The target is a putative pterin-4-alpha-carbinolamine dehydratase from a Marinimicrobia bacterium.

Target sequence: MSCLSENEIQDRLLELNGWNFNENAVRKTFTFETYMESIGFINRLAEIAEEANHHPDMVVGWCRIDVAFTSHDQGGVTLACIQMAKAAESVL

Starting nanobody, numbered sequentially rather than by an antibody scheme: EVQLVESGGGVVQPGGSLRLSCAASGFTISSYFMYWYRQAAGIERELIASIWPTGFTLYVDSVKGRFTISRDNSENTMYLQMNSLRAEDTGLYYCASARSGGDISVDSIDYWGQGTLVTVSS

The two are predicted to dock like this:
């Protein structure tokens, strides 16, 4: 199985809160009340990403983490990207 | 020789419960990504639950809150506890394993069981 169509991606994202598809990735911005809470999230996400060998691109701001999943190997969003978005939600 | 053997399937009424087992041999289940897939008639196999080497679990929304994946490392066995069963849960249930968890497509699975049939009907 390779990259999902945009329709397939949008259907899968209906089950997720706040994720959108743009710039060839599924993306969500997470915000936190404290900076250290946001860093804790980064660390938990990094652990599951390393275990799955599927890593997000992240932009780290002040209490704000922009997360993006795409498959660089496949050149688009795959089912694994959707599963990783679900995994990110579970470690909040 | 690697083998995955599912058991526990059967016929159950809507709202009922079943517990599926997947006995593994030839590898240590705690070192692998372990999965339950489901295949309804005329549909591709779909991933419904996973348990990762660390014990991290993940579910699709249609079963979340009703199904629980677990494992017993001393018995080298994975389980799926299915509660509040619905007619749409009817299908063949497969256990599956992979050394890496990056790609969960059916073609990327290292080992498959033979499947156990679950029928939810009155």
């Amino acid at each position: 199985m390779s990259c999902l169509s945009e329709n397939e991606i949008q259907d899968r994202l209906l089950e997720l809160n706040g994720w959108n598809f743009n710039e060839n990735a599924v993306r969500k911005t997470f915000t936190f009340e404290t900076y250290m809470e946001s860093i804790g999230f980064i660390n938990r996400l990094a652990e599951i990403a390393e275990e799955a060998n599927h890593h997000p691109d992240m932009v780290v701001g002040w209490c704000r983490i922009d997360v993006a999943f795409t498959s660089h190997d496949q050149g688009g969003v795959t089912l694994a990207c959707i599963q990783m978005a679900k995994a990110a939600e579970s470690v909040l | 020789e690697v083998q995955l053997v599912e058991s526990g399937g059967g016929v159950v009424q809507p709202g009922g419960s079943l517990r599926l087992s997947c006995a593994a041999s030839g590898f240590t289940i705690s070192s692998y990504f372990m999965y339950w897939y489901r295949q309804a008639a005329g549909i591709e196999r779909e991933l419904i639950a996973s348990i990762w080497p660390t014990g991290f679990t993940l579910y699709v929304d249609s079963v979340k809150g009703r199904f629980t994946i677990s494992r017993d490392n001393s018995e080298n066995t994975m389980y799926l506890q299915m509660n509040s069963l619905r007619a749409e849960d009817t299908g063949l249930y497969y256990c599956a394993s992979a050394r890496s968890g990056g790609d969960i497509s059916v073609d990327s699975i290292d080992y498959w069981g033979q499947g156990t049939l679950v029928t939810v009907s009155s």

Every structure and binding outcome here is a computed prediction, not a measurement.

## Mutant 1

Do F56I and I104L make the binder bind the target better?

Result: No, predicted binding is worse. Both positions stay hydrophobic, although the binder's CDR2 gives up an aromatic ring. Neither design can be placed reliably on the target, so contacts cannot explain the drop. The starting design remains the template, the best so far on which each mutant is built.

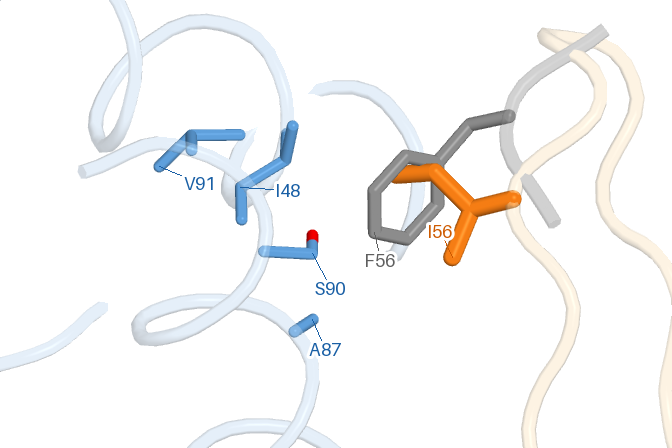
F56I near target Ile48, Ala87 and Ser90, with the old side chain gray, the new one orange and target residues blue. These views use one predicted model apiece and draw its polar contacts as dashes; a bond that most other predictions lack is treated as absent in the text.

## Mutant 2

Can you tell whether F33Y, T54N, D103L and D107Q damage the interface?

Result: Yes, binding is expected to suffer. All three binding loops change, and CDR3 loses two negative charges. There is still no dependable model of the complex, and no single mutation can be blamed.

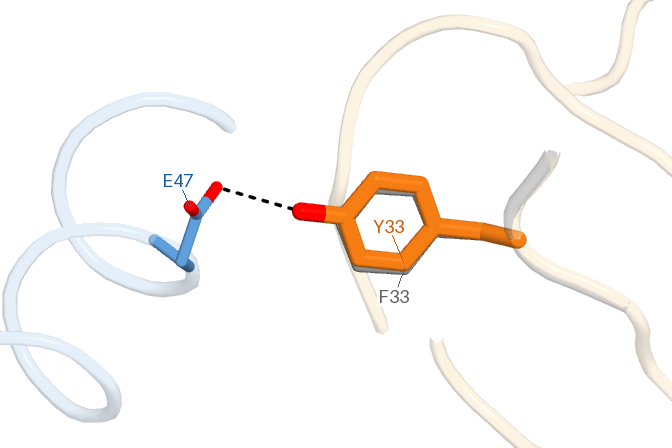
F33Y near target Glu47, with the old binder laid onto the new pose.

## Mutant 3

Were the binder to carry L58V and I104L, how would it fare?

Result: Worse than the template, by prediction. One aliphatic side chain shortens and the other moves its branch point. The binding arrangement stays uncertain, leaving the loss unexplained.

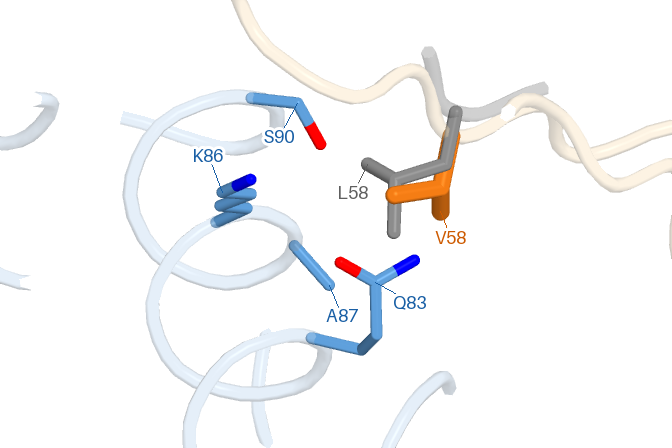
L58V beside target Gln83, Lys86, Ala87 and Ser90.

## Mutant 4

Would the binder bind better or worse after S100N and G102D?

Result: Far better in the model, and this becomes the template. A well-defined complex appears, in which binder Asp102 hydrogen-bonds to target His54 and rests against that histidine and Ala80. Binder Asn100 makes no consistent contact. A carboxylate is a good partner for histidine, so Asp102 is the tempting explanation, but Asn100 could help by shaping CDR3.

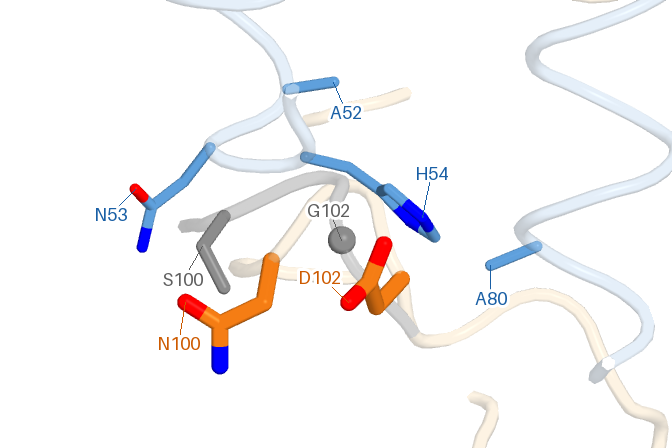
G102D and S100N with target Ala52, Asn53, His54 and Ala80.

## Mutant 5

After W52F, T54S, F56V and I104V, is this a worse binder than the template?

Result: No, it is predicted to bind better, and all four mutations carry forward. Like the tryptophan before it, binder Phe52 lies against target Ile48 and Glu51, but it trades Ala52 for Ala87. Binder Ser54 keeps threonine's hydrogen bonds to target Glu51 without the packing. Binder Val56 only grazes target Ile48 and Ser90, where phenylalanine covered Ile48 and Ala87. Binder Val104 keeps target Leu79 but releases Ala80 and Gln83.

Elsewhere, binder Leu47 meets target Gln83, binder Pro53 meets target Glu51, and the backbone of binder Tyr59 hydrogen-bonds to target Lys86. Smaller side chains may let the CDR2 side settle closer, outweighing the loss of binder Asp102's contacts with target His54 and Ala80.

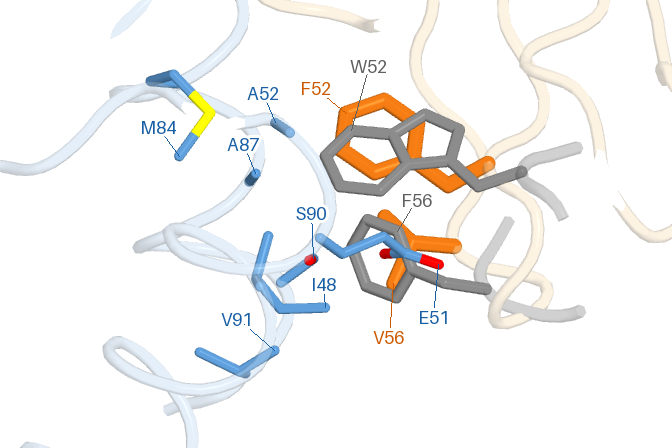
W52F and F56V near target Ile48, Glu51, Ala52, Ala87 and Ser90.

## Mutant 6

Do V56L and S108E improve binding?

Result: Yes, predicted binding rises sharply, giving a new template. Binder Leu56 packs against target Ile48 and Ala87, a nonpolar patch that valine hardly reached. Binder Glu108 hydrogen-bonds to target Ser2, whereas the shorter serine had no regular partner. Extra reach plausibly helps at both positions, though their shares cannot be separated.

Binder Val104 also recovers target Ala80, and binder Asp102 regains its bond to target His54, despite sitting near the target's similarly charged Asp73. Binder Phe52 lets go of target Ala87.

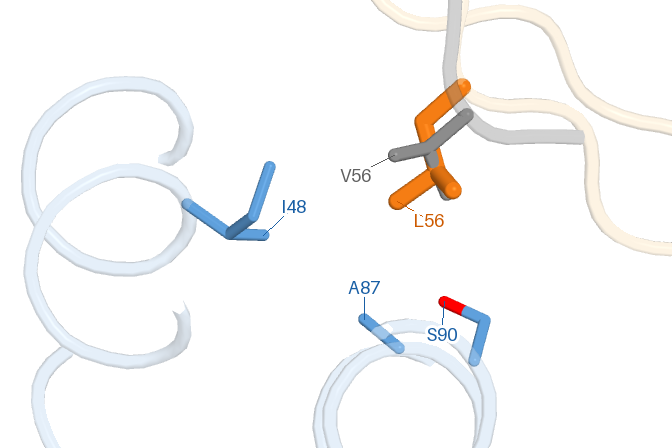
V56L beside target Ile48, Ala87 and Ser90.

## Mutant 7

Would you say S54K and V104Y damage the interface?

Result: Yes, modelled binding suffers badly, and no reliable complex emerges. In the template, Ser54 hydrogen-bonds to target Glu51, and Val104 fits against target Leu79, Ala80 and Gln83. Lysine near glutamate sounds attractive, but it may be too long to replace serine, and tyrosine may crowd the target helix.

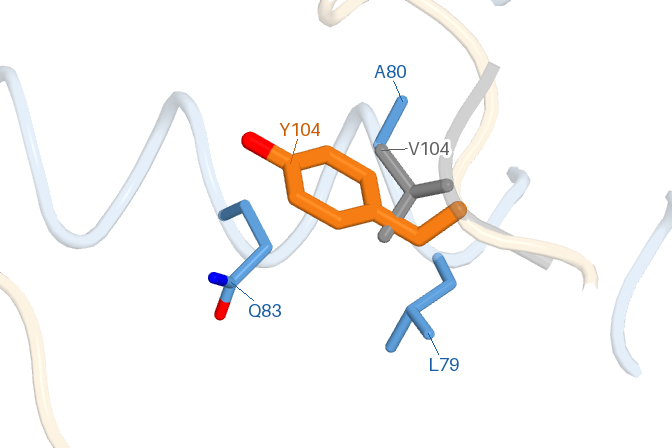
V104Y with target Leu79, Ala80 and Gln83.

## Mutant 8

How would a binder carrying S54T, L56F, N100D and D102P fare against the template?

Result: It is expected to fare far worse, and its placement becomes uncertain. Binder Thr54 and Phe56 were compatible with a defined complex in mutant 4, so suspicion falls on CDR3. There, binder Asn100 only brushes the target, but Asp102 bonds to target His54 and, backbone to backbone, to target Ala52. Proline has neither a carboxylate nor a backbone NH, and may distort the loop.

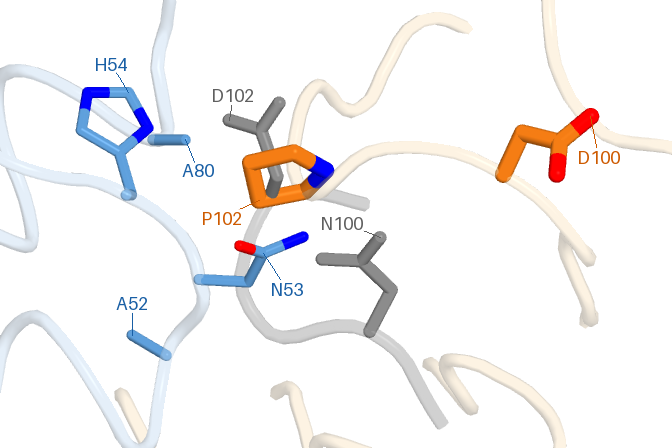
D102P and N100D near target Ala52, Asn53, His54 and Ala80.

## Mutant 9

Is binding better or worse after L58Y and G101F?

Result: Far worse, by prediction, with no trustworthy arrangement to inspect. The template's Leu58 lies across target Gln83, Lys86 and Ala87, while its Gly101 shares a backbone hydrogen bond with target Ala52. Aromatic rings may be too bulky for either close approach.

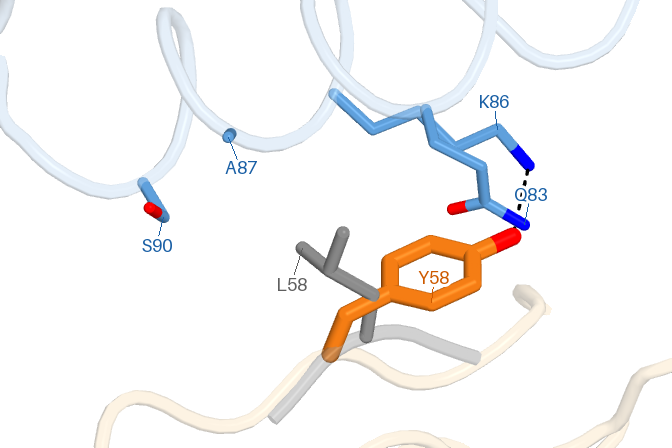
L58Y beside target Gln83, Lys86, Ala87 and Ser90.

## Mutant 10

With V104M and S105M, is the binder worse than the template?

Result: Yes, computed binding is far worse. Binder Met104 touches target Leu79, Ala80 and Gln83 just as valine did, and binder Met105 presses on target Ser2 and Leu79, which serine only skimmed. Yet binder Gly101 loses its backbone bond to target Ala52. The added bulk may displace CDR3, so more packing need not mean a better interface.

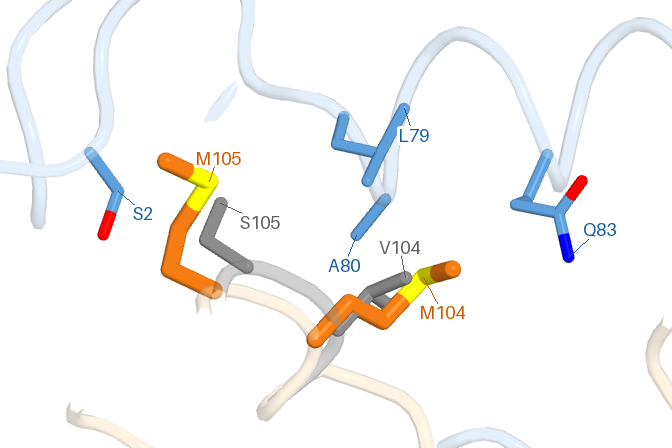
V104M and S105M with target Ser2, Leu79, Ala80 and Gln83.

## Mutant 11

Do D102G and E108S strengthen the binder's hold?

Result: No, predicted binding falls steeply. Binder Gly102 keeps the backbone bond to target Ala52 and avoids the like charge of Asp73, but gives up the bond to His54. Binder Ser108 loses the bond to target Ser2. Also gone are binder Leu47's packing with target Leu79 and the backbone bonds from binder Asp61 and Gly101 to target Glu15 and Ala52, respectively. Together, the two acidic side chains seem worth more than the repulsion costs.

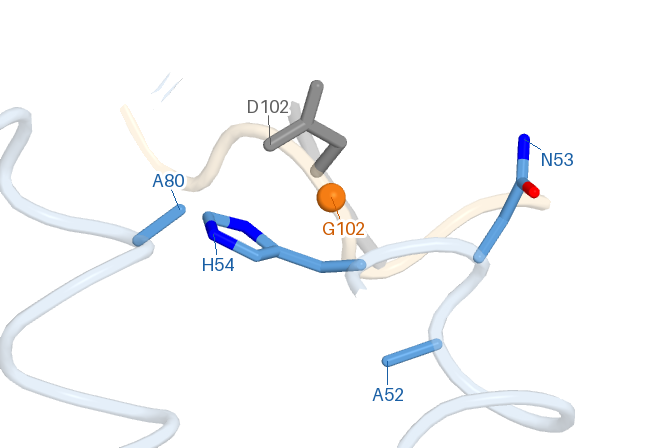
D102G near target Ala52, Asn53, His54 and Ala80.

## Mutant 12

Can you tell whether F33T, N100L, D102S and S105D harm the interface?

Result: Yes, binding is expected to suffer greatly, and the model no longer settles on a complex. The binder loses the Phe33 ring that lay against target Glu51 and Ala52, along with the Asp102 carboxylate. Its lightly engaged positions 100 and 105 also change character. Any of these could contribute.

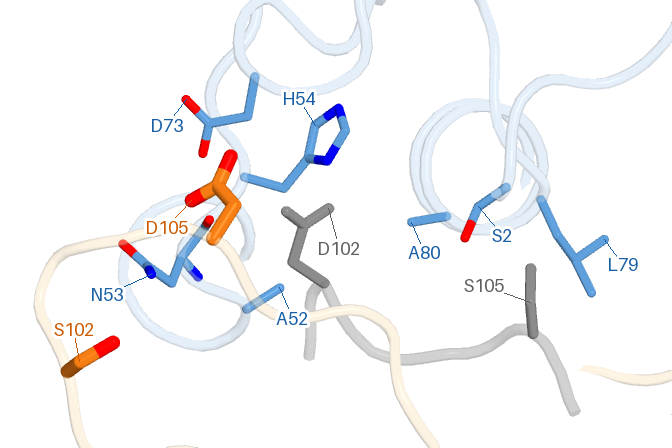
S105D and D102S near target Ser2, His54, Asp73 and Leu79, with the mutant laid onto the template's pose.

## Mutant 13

Were the binder to carry F33K, Y59Q, N100L and D102Q, how would it compare?

Result: Far below the template in predicted binding, with no clear placement. The binder again gives up Phe33 and Asp102, and glutamine, though polar, is longer than aspartate and uncharged. Binder Tyr59 bonds to target Lys86 through its backbone, which glutamine could also do. With four mutations, the cause stays open.

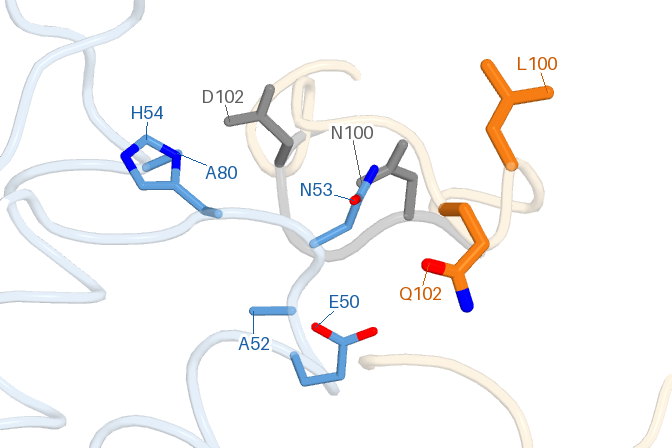
D102Q and N100L near target Ala52, Asn53 and His54, with the mutant laid onto the template's pose.

## Mutant 14

Would L58S and N100V leave binding better or worse?

Result: Far worse in the model, which yields no dependable complex. Serine is probably too small and polar to replace binder Leu58 against target Gln83, Lys86 and Ala87. Binder Asn100 scarcely meets target Ala52 and Asn53, but a branched valine there could alter the loop's shape.

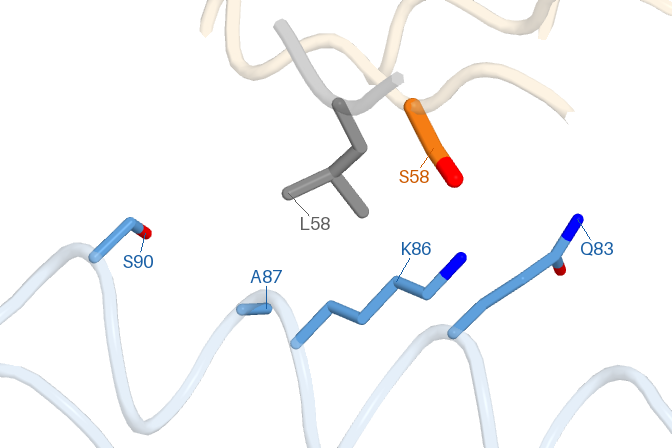
L58S beside target Gln83, Lys86, Ala87 and Ser90.

## Mutant 15

After G101F and V104T, is this a worse binder than the template?

Result: Yes, it is predicted to bind far worse. Binder Phe101 spreads over target Ala52, His54, Ala80, Gln83 and Met84, but glycine's backbone bond is gone. So are binder Asp102's bonds to target Ala52 and His54, and binder Asp61's bond to target Glu15. Binder Thr104, shaped like valine but polar, makes no lasting contact. The ring may wedge the loop away, and the hydroxyl may suit the patch around target Leu79 poorly.

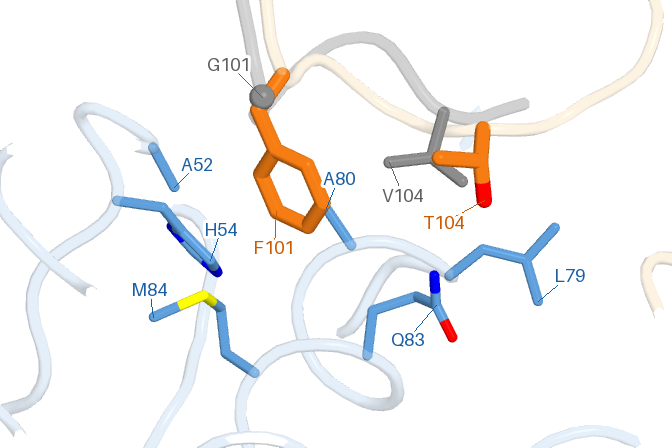
G101F and V104T with target Ala52, His54, Leu79, Ala80, Gln83 and Met84.

## Mutant 16

Do P53R and L56V make the binder bind better?

Result: No, predicted binding is worse. Binder Arg53 keeps proline's packing against target Glu51 and adds hydrogen bonds to it. Binder Val56 holds target Ile48 but loses Ala87, which binder Phe52 picks up. The backbone bond from binder Gly101 to target Ala52 disappears again. These losses may outweigh the new bonds, and the template stands.

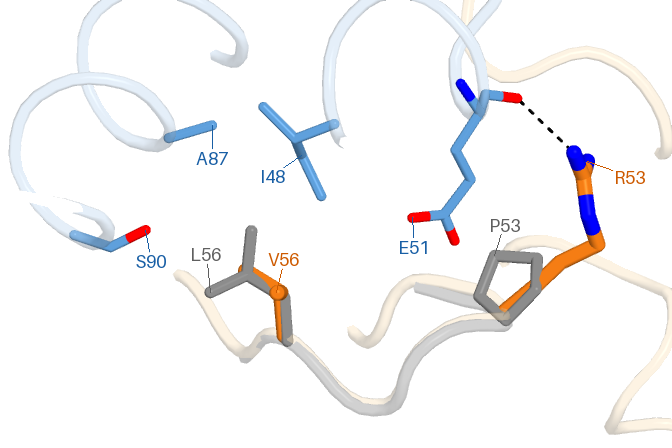
L56V and P53R near target Ile48, Glu51, Ala87 and Ser90.

## What the target wants

The best design is mutant 6, predicted to bind far better than the start through a well-defined interface. It carries W52F, T54S, F56L, S100N, G102D, I104V and S108E.

Final sequence: EVQLVESGGGVVQPGGSLRLSCAASGFTISSYFMYWYRQAAGIERELIASIFPSGLTLYVDSVKGRFTISRDNSENTMYLQMNSLRAEDTGLYYCASARNGDDVSVDEIDYWGQGTLVTVSS

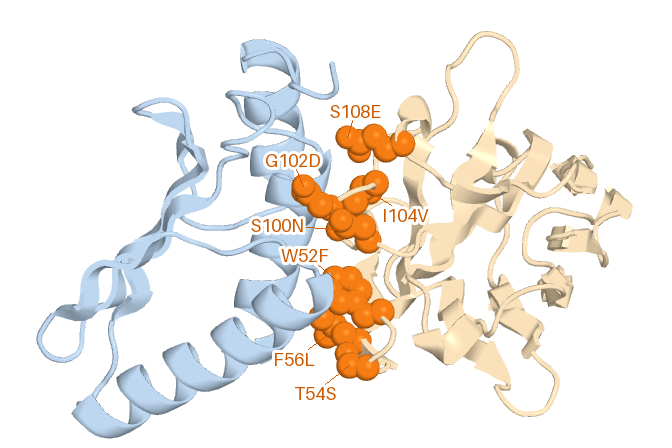
The final complex, with the target pale blue, the binder pale orange and side chains that differ from the start as orange spheres.

Because mutations always come in groups here, preferences at single positions are inferences. The predictions favor well-fitted hydrophobic side chains against the target's helices: binder Phe33 and Phe52 around target Glu51, leucines at binder 56 and 58 across target Ile48, Gln83, Lys86 and Ala87, and a compact valine at binder 104 beside target Leu79 and Ala80.

They also favor a small hydroxyl at binder 54 for target Glu51, and acids at binder 102 and 108 for target His54 and Ser2. Binder Gly101 and Asp102 should lie close enough for backbone bonds to target Ala52. The predictions discourage bulk at binder 101, 104 and 105, replacing binder Leu58 or Asp102, and gaining side-chain contacts at the expense of those backbone bonds.